# Mutating a helical minibinder against Si:ch211-153b23.5

The starting design is an 88-residue minibinder that rests its first and third helices on a loop-rich face of Si:ch211-153b23.5, a protein from jawed vertebrates.

Target sequence: MAKKSVALVLSGCGVYDGTEVHEASAIMVHLSRAGAEVTIFAPDVEMMHVVNHCEGKPVADKRNVMQESARIARGDVTDLAKLDVSAFDALIIPGGFGVAKNLSDWATKGKEYSITPQIDKVIKGFHQAKKPIGLCCISPVLAAKAIPGCELTVGHDKVCKMWPYAQVAQSMAELGCKHVNKHVGEVHVDTKNKLVTTSAFMCNAPIHEIFDGLELMVADVLKLA

Starting binder sequence: GKTPLQKIEEAVDEAWDAYKAAKQVFKDKLDEFLGDPEKEDEDGDGGNDPEEEKEPLAAFDVAFKAFANFAEIFEAYMALFDELKRQQ

Modelled complex:
């Protein structure tokens, strides 16, 4: 099979109000090294919060998710509403609180969350087409809603310094998913659903270990494409 | 007297401070659960007694709810801020 075409969906630019920049960058590097073609999408919607990243606090400002995502994409971003599943071999969604704020309301609702109709349609479209989906960090909460009962990882389910977000893993299990504990350099593959997940920054680990795990996620997504 | 904008700005700041305090309690409870931070388990399975794990998990939940409360108050602030701008 020739070159793979991957849809990369961003949710802003910055860990506290958008896409995690390191995760998006690592994924783009690994896709490029693998010879994949990447098309970057983001929703053309208002951000839930605009955050001063020096303080971690929302400020009284309004920004657009797609416009902020363009900062990562070097201006080459397409409205998510225009994503045609038939044009792509795979879907990848990096994490960041933009997933929990702009693609869902997880950040404020926890287990009572809903994902946006737009991202639900996209994920279901790739899943129904039997095309692989890669999710990292907090992004697996999207699959928990769009692909009920799927297998996924967000890291470990025991709280500690390395896994401060272990309650998310516990929540995934309570919602009916099969959560599988995985270290930062590992991935989980749900072969039935063609869903590849890894913890990325759910783990308190050095950035190069985050990049190593994301390399494996990208490789497994491309193998399944 | 304080204006409606000043009142909601104070409520926003108070809710944010409450969230920061709850987050610090979680960090403190996690340290207590793990003991000496310099001896932390590299695998991240630092839990010892399952009953003792409940304290950092409960503190995490408190911090999460404090953030949700902040977000609700912040949304009210943004709505008032937008309304006052339209009244120019």

All structures here are computer models, and all effects on binding are predicted from them rather than measured.

The binder spans three patches. Its W16, F70, F74, Y77 and M78 cover the target loop from G56 to K62, flanked by salt bridges from binder D13 and D82 to target K57 and K62. In the middle, binder F64, F67 and A68 meet target H49, K101 and A107 to G110. At the other end, binder L30, L34, E53, P56 and L57 gather around target K158 to K161.

Each mutant is compared with its parent, the best design so far. Mutations always refer to the binder.

## F67M and D82Q

Binder F67 lies against target H49, K101 and A107, while binder D82 pairs with target K62. The mutant is predicted to bind far worse. It cannot be placed reliably, so the loss of the ring and of the charge are only possible explanations.

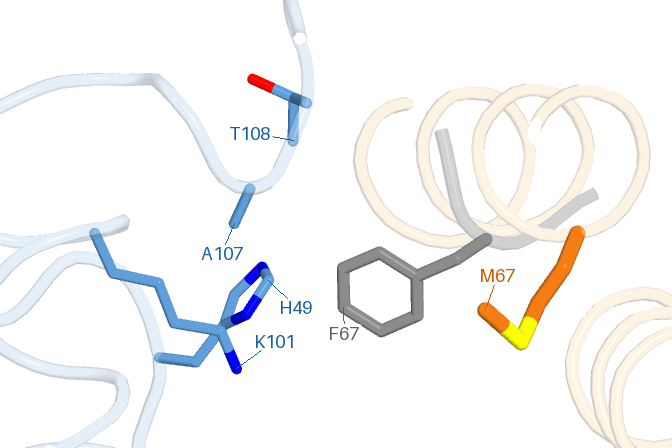
F67M near target H49, K101, A107 and T108, with the mutant laid onto the parent's pose (old side chain gray, new orange, target blue). Throughout, dashed lines are the polar contacts of just the one model drawn; the description keeps to bonds found in a majority of the models.

## E53P and P56V

Both helix 3 residues touch target V159, and binder E53 also forms a hydrogen bond to its backbone and a salt bridge to target K158. Predicted binding improves, making this mutant the parent. Both new side chains contact target V159, but those polar links disappear, as does the bridge from binder D31 to target K161. The contacts do not explain the gain; perhaps removing proline at 56 steadies the helix.

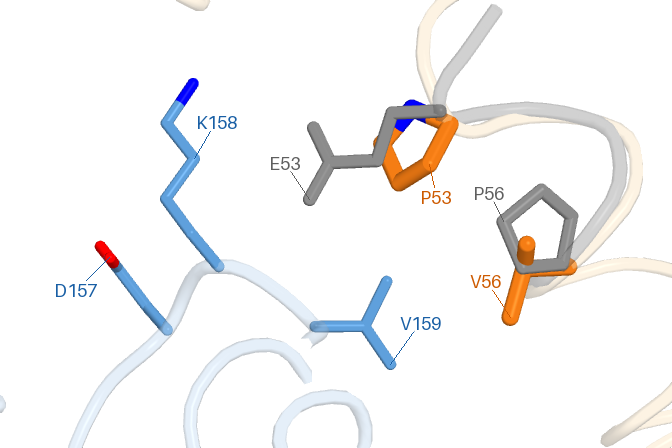
E53P and P56V beside target D157, K158 and V159.

## F74M and M78Y

Binder F74 covers target H49, P58 and V59, and binder M78 meets target A60 and K62. Binding is predicted to be much worse, and no dependable pose emerges. Losing a ring at 74 may leave a gap, or adding one at 78 may crowd the loop.

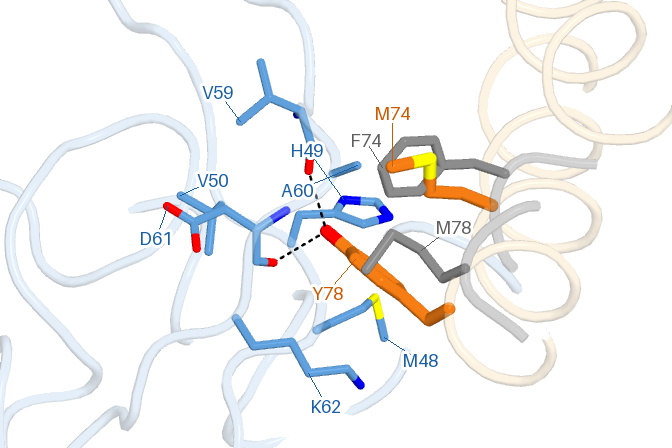
F74M and M78Y with target H49, V59, A60 and K62.

## F33Y and A71E

Binder F33, in a loop, grazes target V159, while binder A71 just reaches target H49 and T108. The pair is predicted to bind far worse. Y33 remains peripheral, whereas E71 contacts target M48, H49 and T108 and hydrogen-bonds to H49. Burying a charge may cost more than these contacts repay.

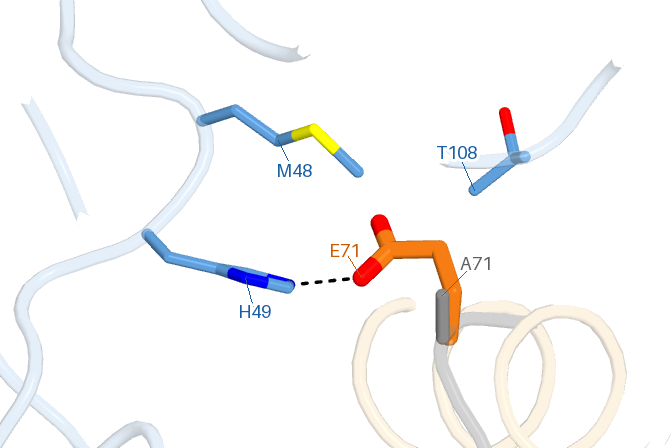
A71E among target M48, H49 and T108.

## L30D and D31K

On helix 1, L30 rests on target C160 and P164, and D31 brushes target K161. Predicted binding falls sharply. The binder shifts, with D30 scarcely reaching target V159 and K31 finding no lasting partner. Aspartate probably replaces leucine's nonpolar surface poorly, and lysine may be repelled by target K161.

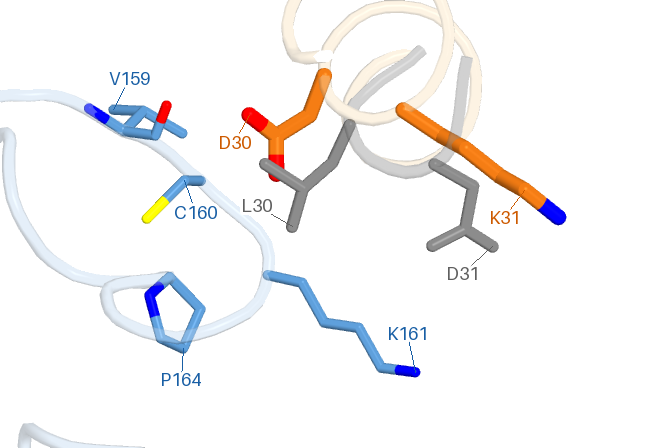
L30D and D31K near target V159, C160, K161 and P164.

## L34S and F64H

Binder L34 touches target C160 and K161, and binder F64 lies along target A107 to G110. This mutant is predicted to bind about as well as the parent, which is kept. S34 loses contact, while H64 hydrogen-bonds to the backbone of target A107. A polar ring seems an acceptable substitute at 64.

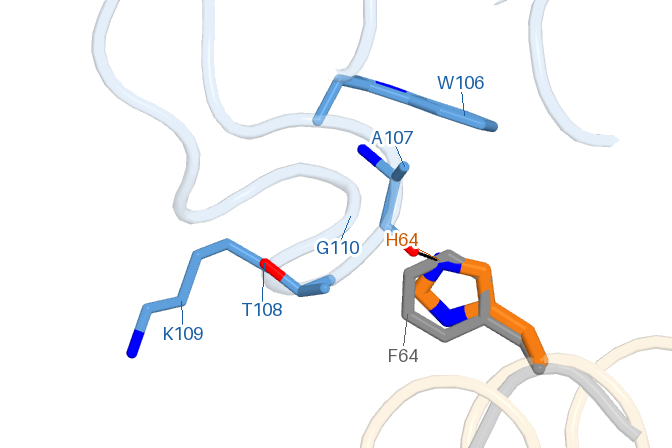
F64H beside target W106 to G110.

## P53R and F64I

Binder P53 sits against target V159, and the F64 ring covers target A107 to G110. The prediction is for much worse binding. R53 only skims target D157 and Q170, I64 makes no stable contact, and binder L57 leaves target V159. Branched isoleucine may fit the loop less well than a flat ring, though arginine could also be responsible.

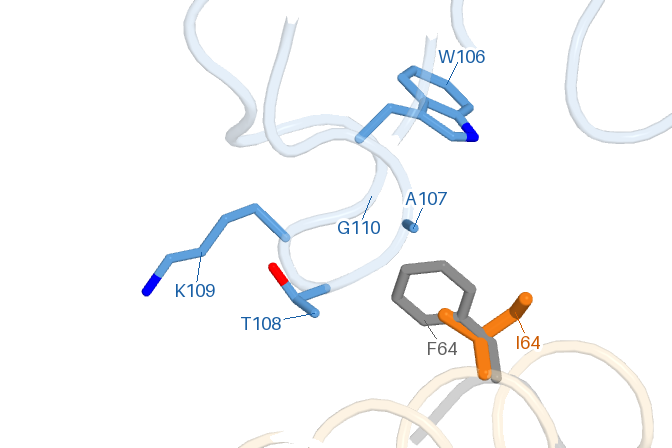
F64I with target W106 to G110.

## L57K and F67V

In the parent, L57 contacts target V159 and F67 contacts target H49 and K101. The mutant is predicted to bind far worse. Binder K57 and V67 hardly reach target Q170 and A107, respectively, and binder P53 and V56 come away from target V159. Both mutations plausibly sacrifice nonpolar packing.

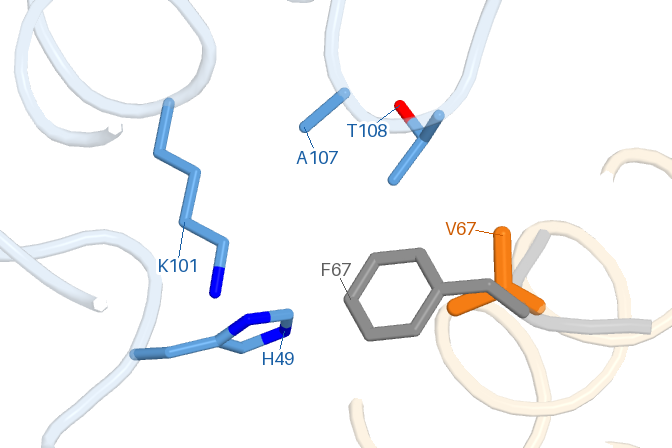
F67V near target H49, K101, A107 and T108.

## F67Y and A68V

Binder F67 leans on target H49 and K101, and its neighbor A68 on target T108. Predicted binding is essentially unchanged, so the parent stays. Y67 hydrogen-bonds to target K101 and V68 still meets target T108, but binder F64 loses most of its packing. Gains and losses may cancel.

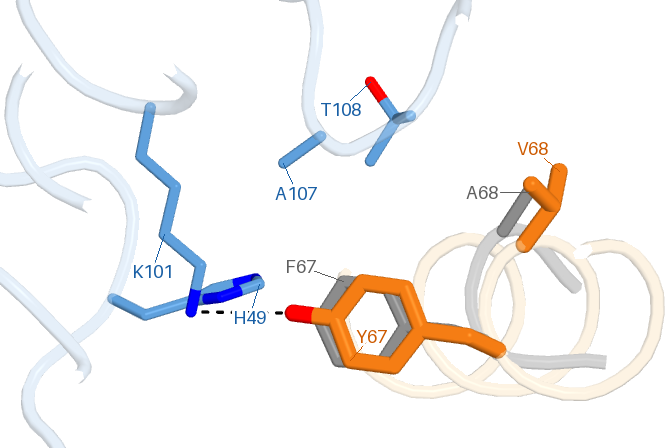
F67Y and A68V with target H49, K101, A107 and T108.

## F64P

This single mutation replaces the helix 3 ring that covers target A107 to G110. Far worse binding is predicted. P64 holds no contact, the pose moves, and binder P53, V56 and L57 all leave target V159. Proline lacks the backbone NH that a helix uses for hydrogen bonding, so it probably distorts the helix as well as removing the ring.

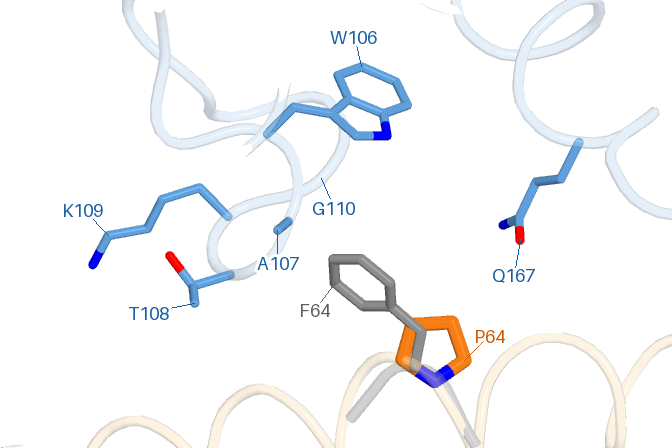
F64P near target W106 to G110 and Q167.

## W16D

Binder W16 spreads from helix 1 across target G56, K57 and P58. With this change alone, the design is predicted to bind far worse. No reliable pose remains, which suggests that the broad indole is an anchor that a small, charged side chain cannot replace.

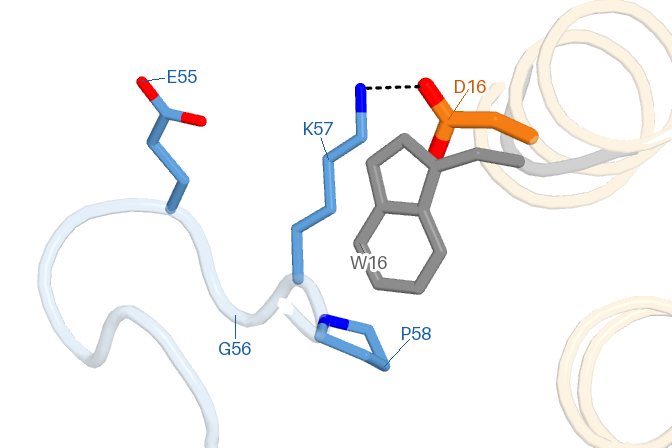
W16D beside target E55 to P58.

## F33V and L34W

In the binder's loop, F33 lightly touches target V159 and L34 meets target C160 and K161. The mutations make little predicted difference and are not kept. V33 loses contact, W34 retains leucine's partners, and binder D31 regains its salt bridge to target K161. Extra bulk at 34 appears to be tolerated without clear benefit.

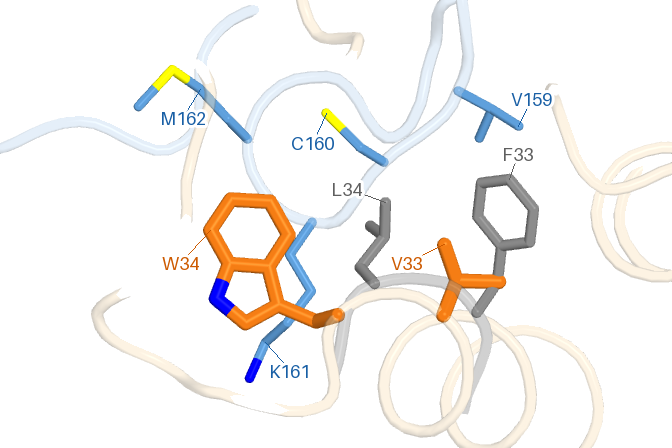
F33V and L34W near target V159 to M162.

## L57Y and F70I

Binder L57 rests on target V159, and binder F70 on target P58. Predicted binding is much worse, with no trustworthy placement. Tyrosine may be too large at 57, or isoleucine may miss the favorable contact between an aromatic ring and proline.

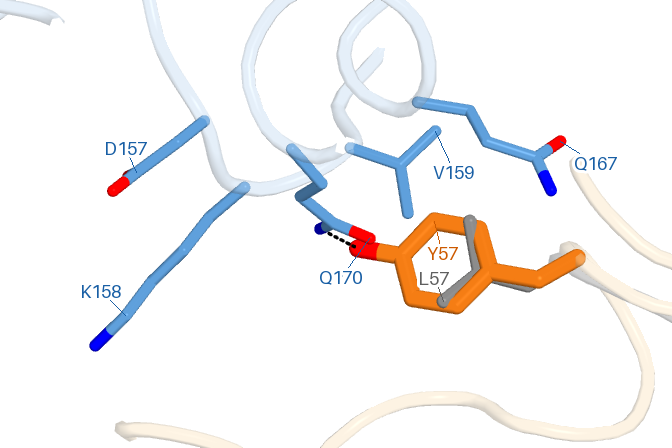
L57Y with target D157 to V159, Q167 and Q170.

## L30F and Y77F

Binder L30 contacts target C160 and P164, while binder Y77 contacts target A60. This mutant is predicted to bind worse. Both new rings keep those partners, and F30 adds target V159. However, binder P53 and V56 lose that same valine and binder F67 loses target K101, so the larger residue at 30 may displace other packing.

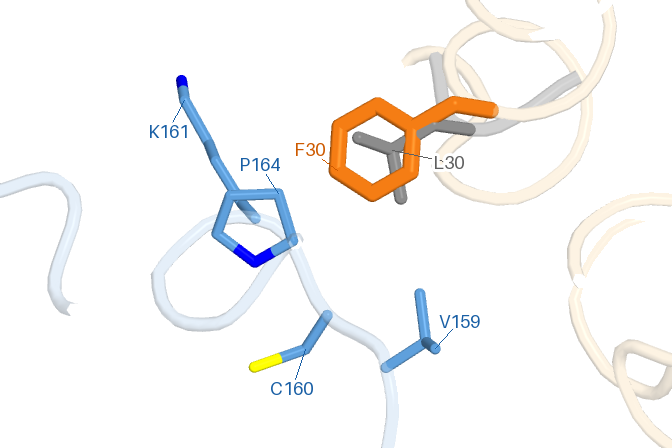
L30F beside target V159, C160, K161 and P164.

## F67Y and E75D

Binder F67 touches target H49 and K101, whereas binder E75 has no consistent partner. Worse binding is predicted. Y67 hydrogen-bonds to both target residues, and D75 grazes target H49. Since F67Y was tolerated alongside A68V, either that valine compensated or aspartate, a poor helix former, is costly here.

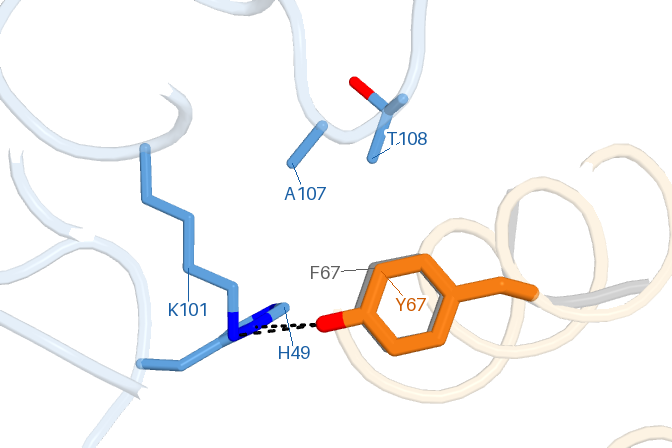
F67Y among target H49, K101, A107 and T108.

## A71L and F81D

Binder A71 sits just within reach of target H49 and T108, and binder F81 lies on target A60. The mutant is predicted to bind far worse and has no convincing pose. As with glutamate earlier, position 71 may lack room for a larger residue, although neither change was tested alone.

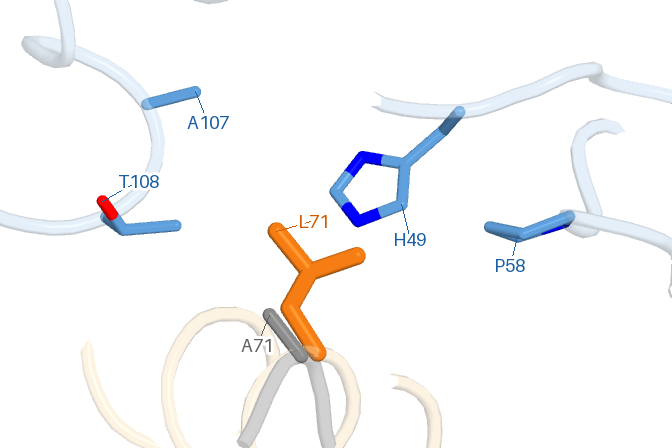
A71L near target H49, P58, A107 and T108.

## G35Y and F81L

Binder G35, in the loop, makes no regular contact, while binder F81 meets target A60. This mutant is predicted to bind better and becomes the parent. Y35 lies against target K158 and C160, binder F33 settles onto target V159 and C160, and binder L57 reaches target Q167. L81 only brushes target A60, so the added loop packing is the likelier cause, though it is not isolated.

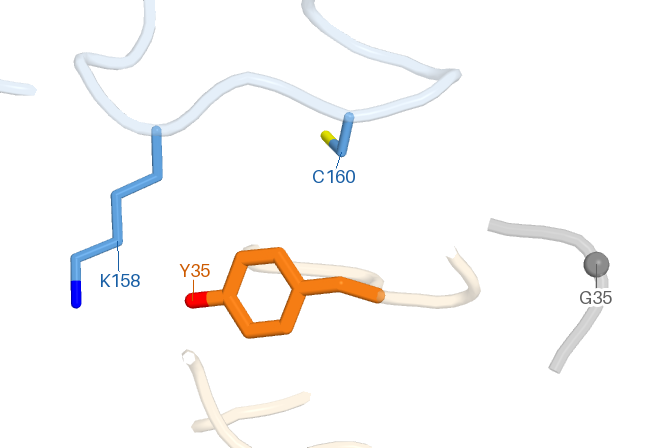
G35Y with target K158 and C160, the old binder laid onto the new pose.

## P53Q

In the new parent, P53 makes only glancing contact with target V159. Predicted binding improves, and the mutation is kept. Q53 contacts target K158 and V159 and hydrogen-bonds to the V159 backbone, although binder F33 loses target C160. Glutamine probably helps by restoring the reach and hydrogen bonding that the original glutamate had and proline lacks.

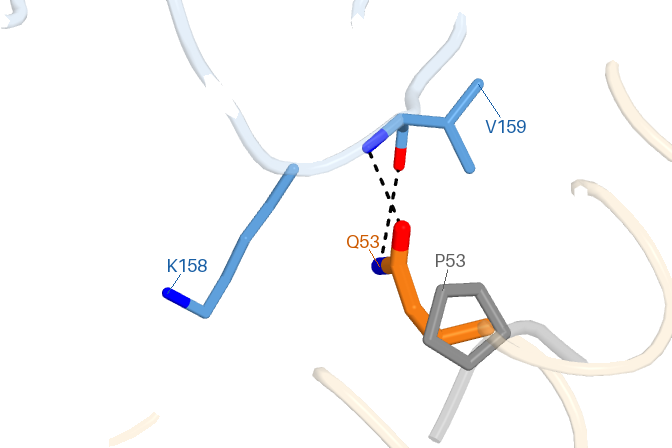
P53Q beside target K158 and V159.

## G35Y, E53Q, P56V and F81L together

The best design carries these four changes and is predicted to bind far better than the start, with a confidently modelled interface.

Final binder sequence: GKTPLQKIEEAVDEAWDAYKAAKQVFKDKLDEFLYDPEKEDEDGDGGNDPEEQKEVLAAFDVAFKAFANFAEIFEAYMALLDELKRQQ

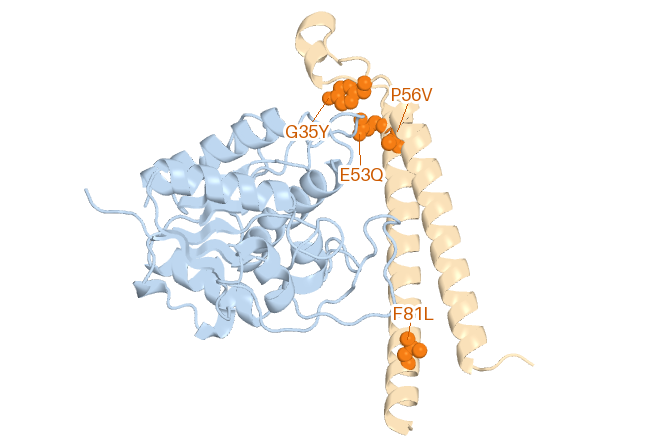
The final complex, with the target pale blue, the binder pale orange and side chains that differ from the start as orange spheres.

The predictions favor a binder that lays broad side chains across this target's loops. Single mutations give the clearest support to binder W16 over target G56 to P58 and to binder F64 over target A107 to G110, where histidine also seems acceptable. Paired mutations suggest keeping aromatic rings at binder 67, 70 and 74, facing target H49, K101 and P58, and a small residue at binder 71. The flanking salt bridges to target K57 and K62 persist, though their value is not tested separately.

Around target K158 to P164, the favored binder has medium-sized aliphatic residues at 30, 56 and 57, tyrosine at 35, and glutamine at 53 to reach the target backbone. Binder position 34 is permissive. The predictions argue against charges in place of nonpolar contacts, proline in the middle of helix 3, and added bulk that gains one contact at the expense of its neighbors.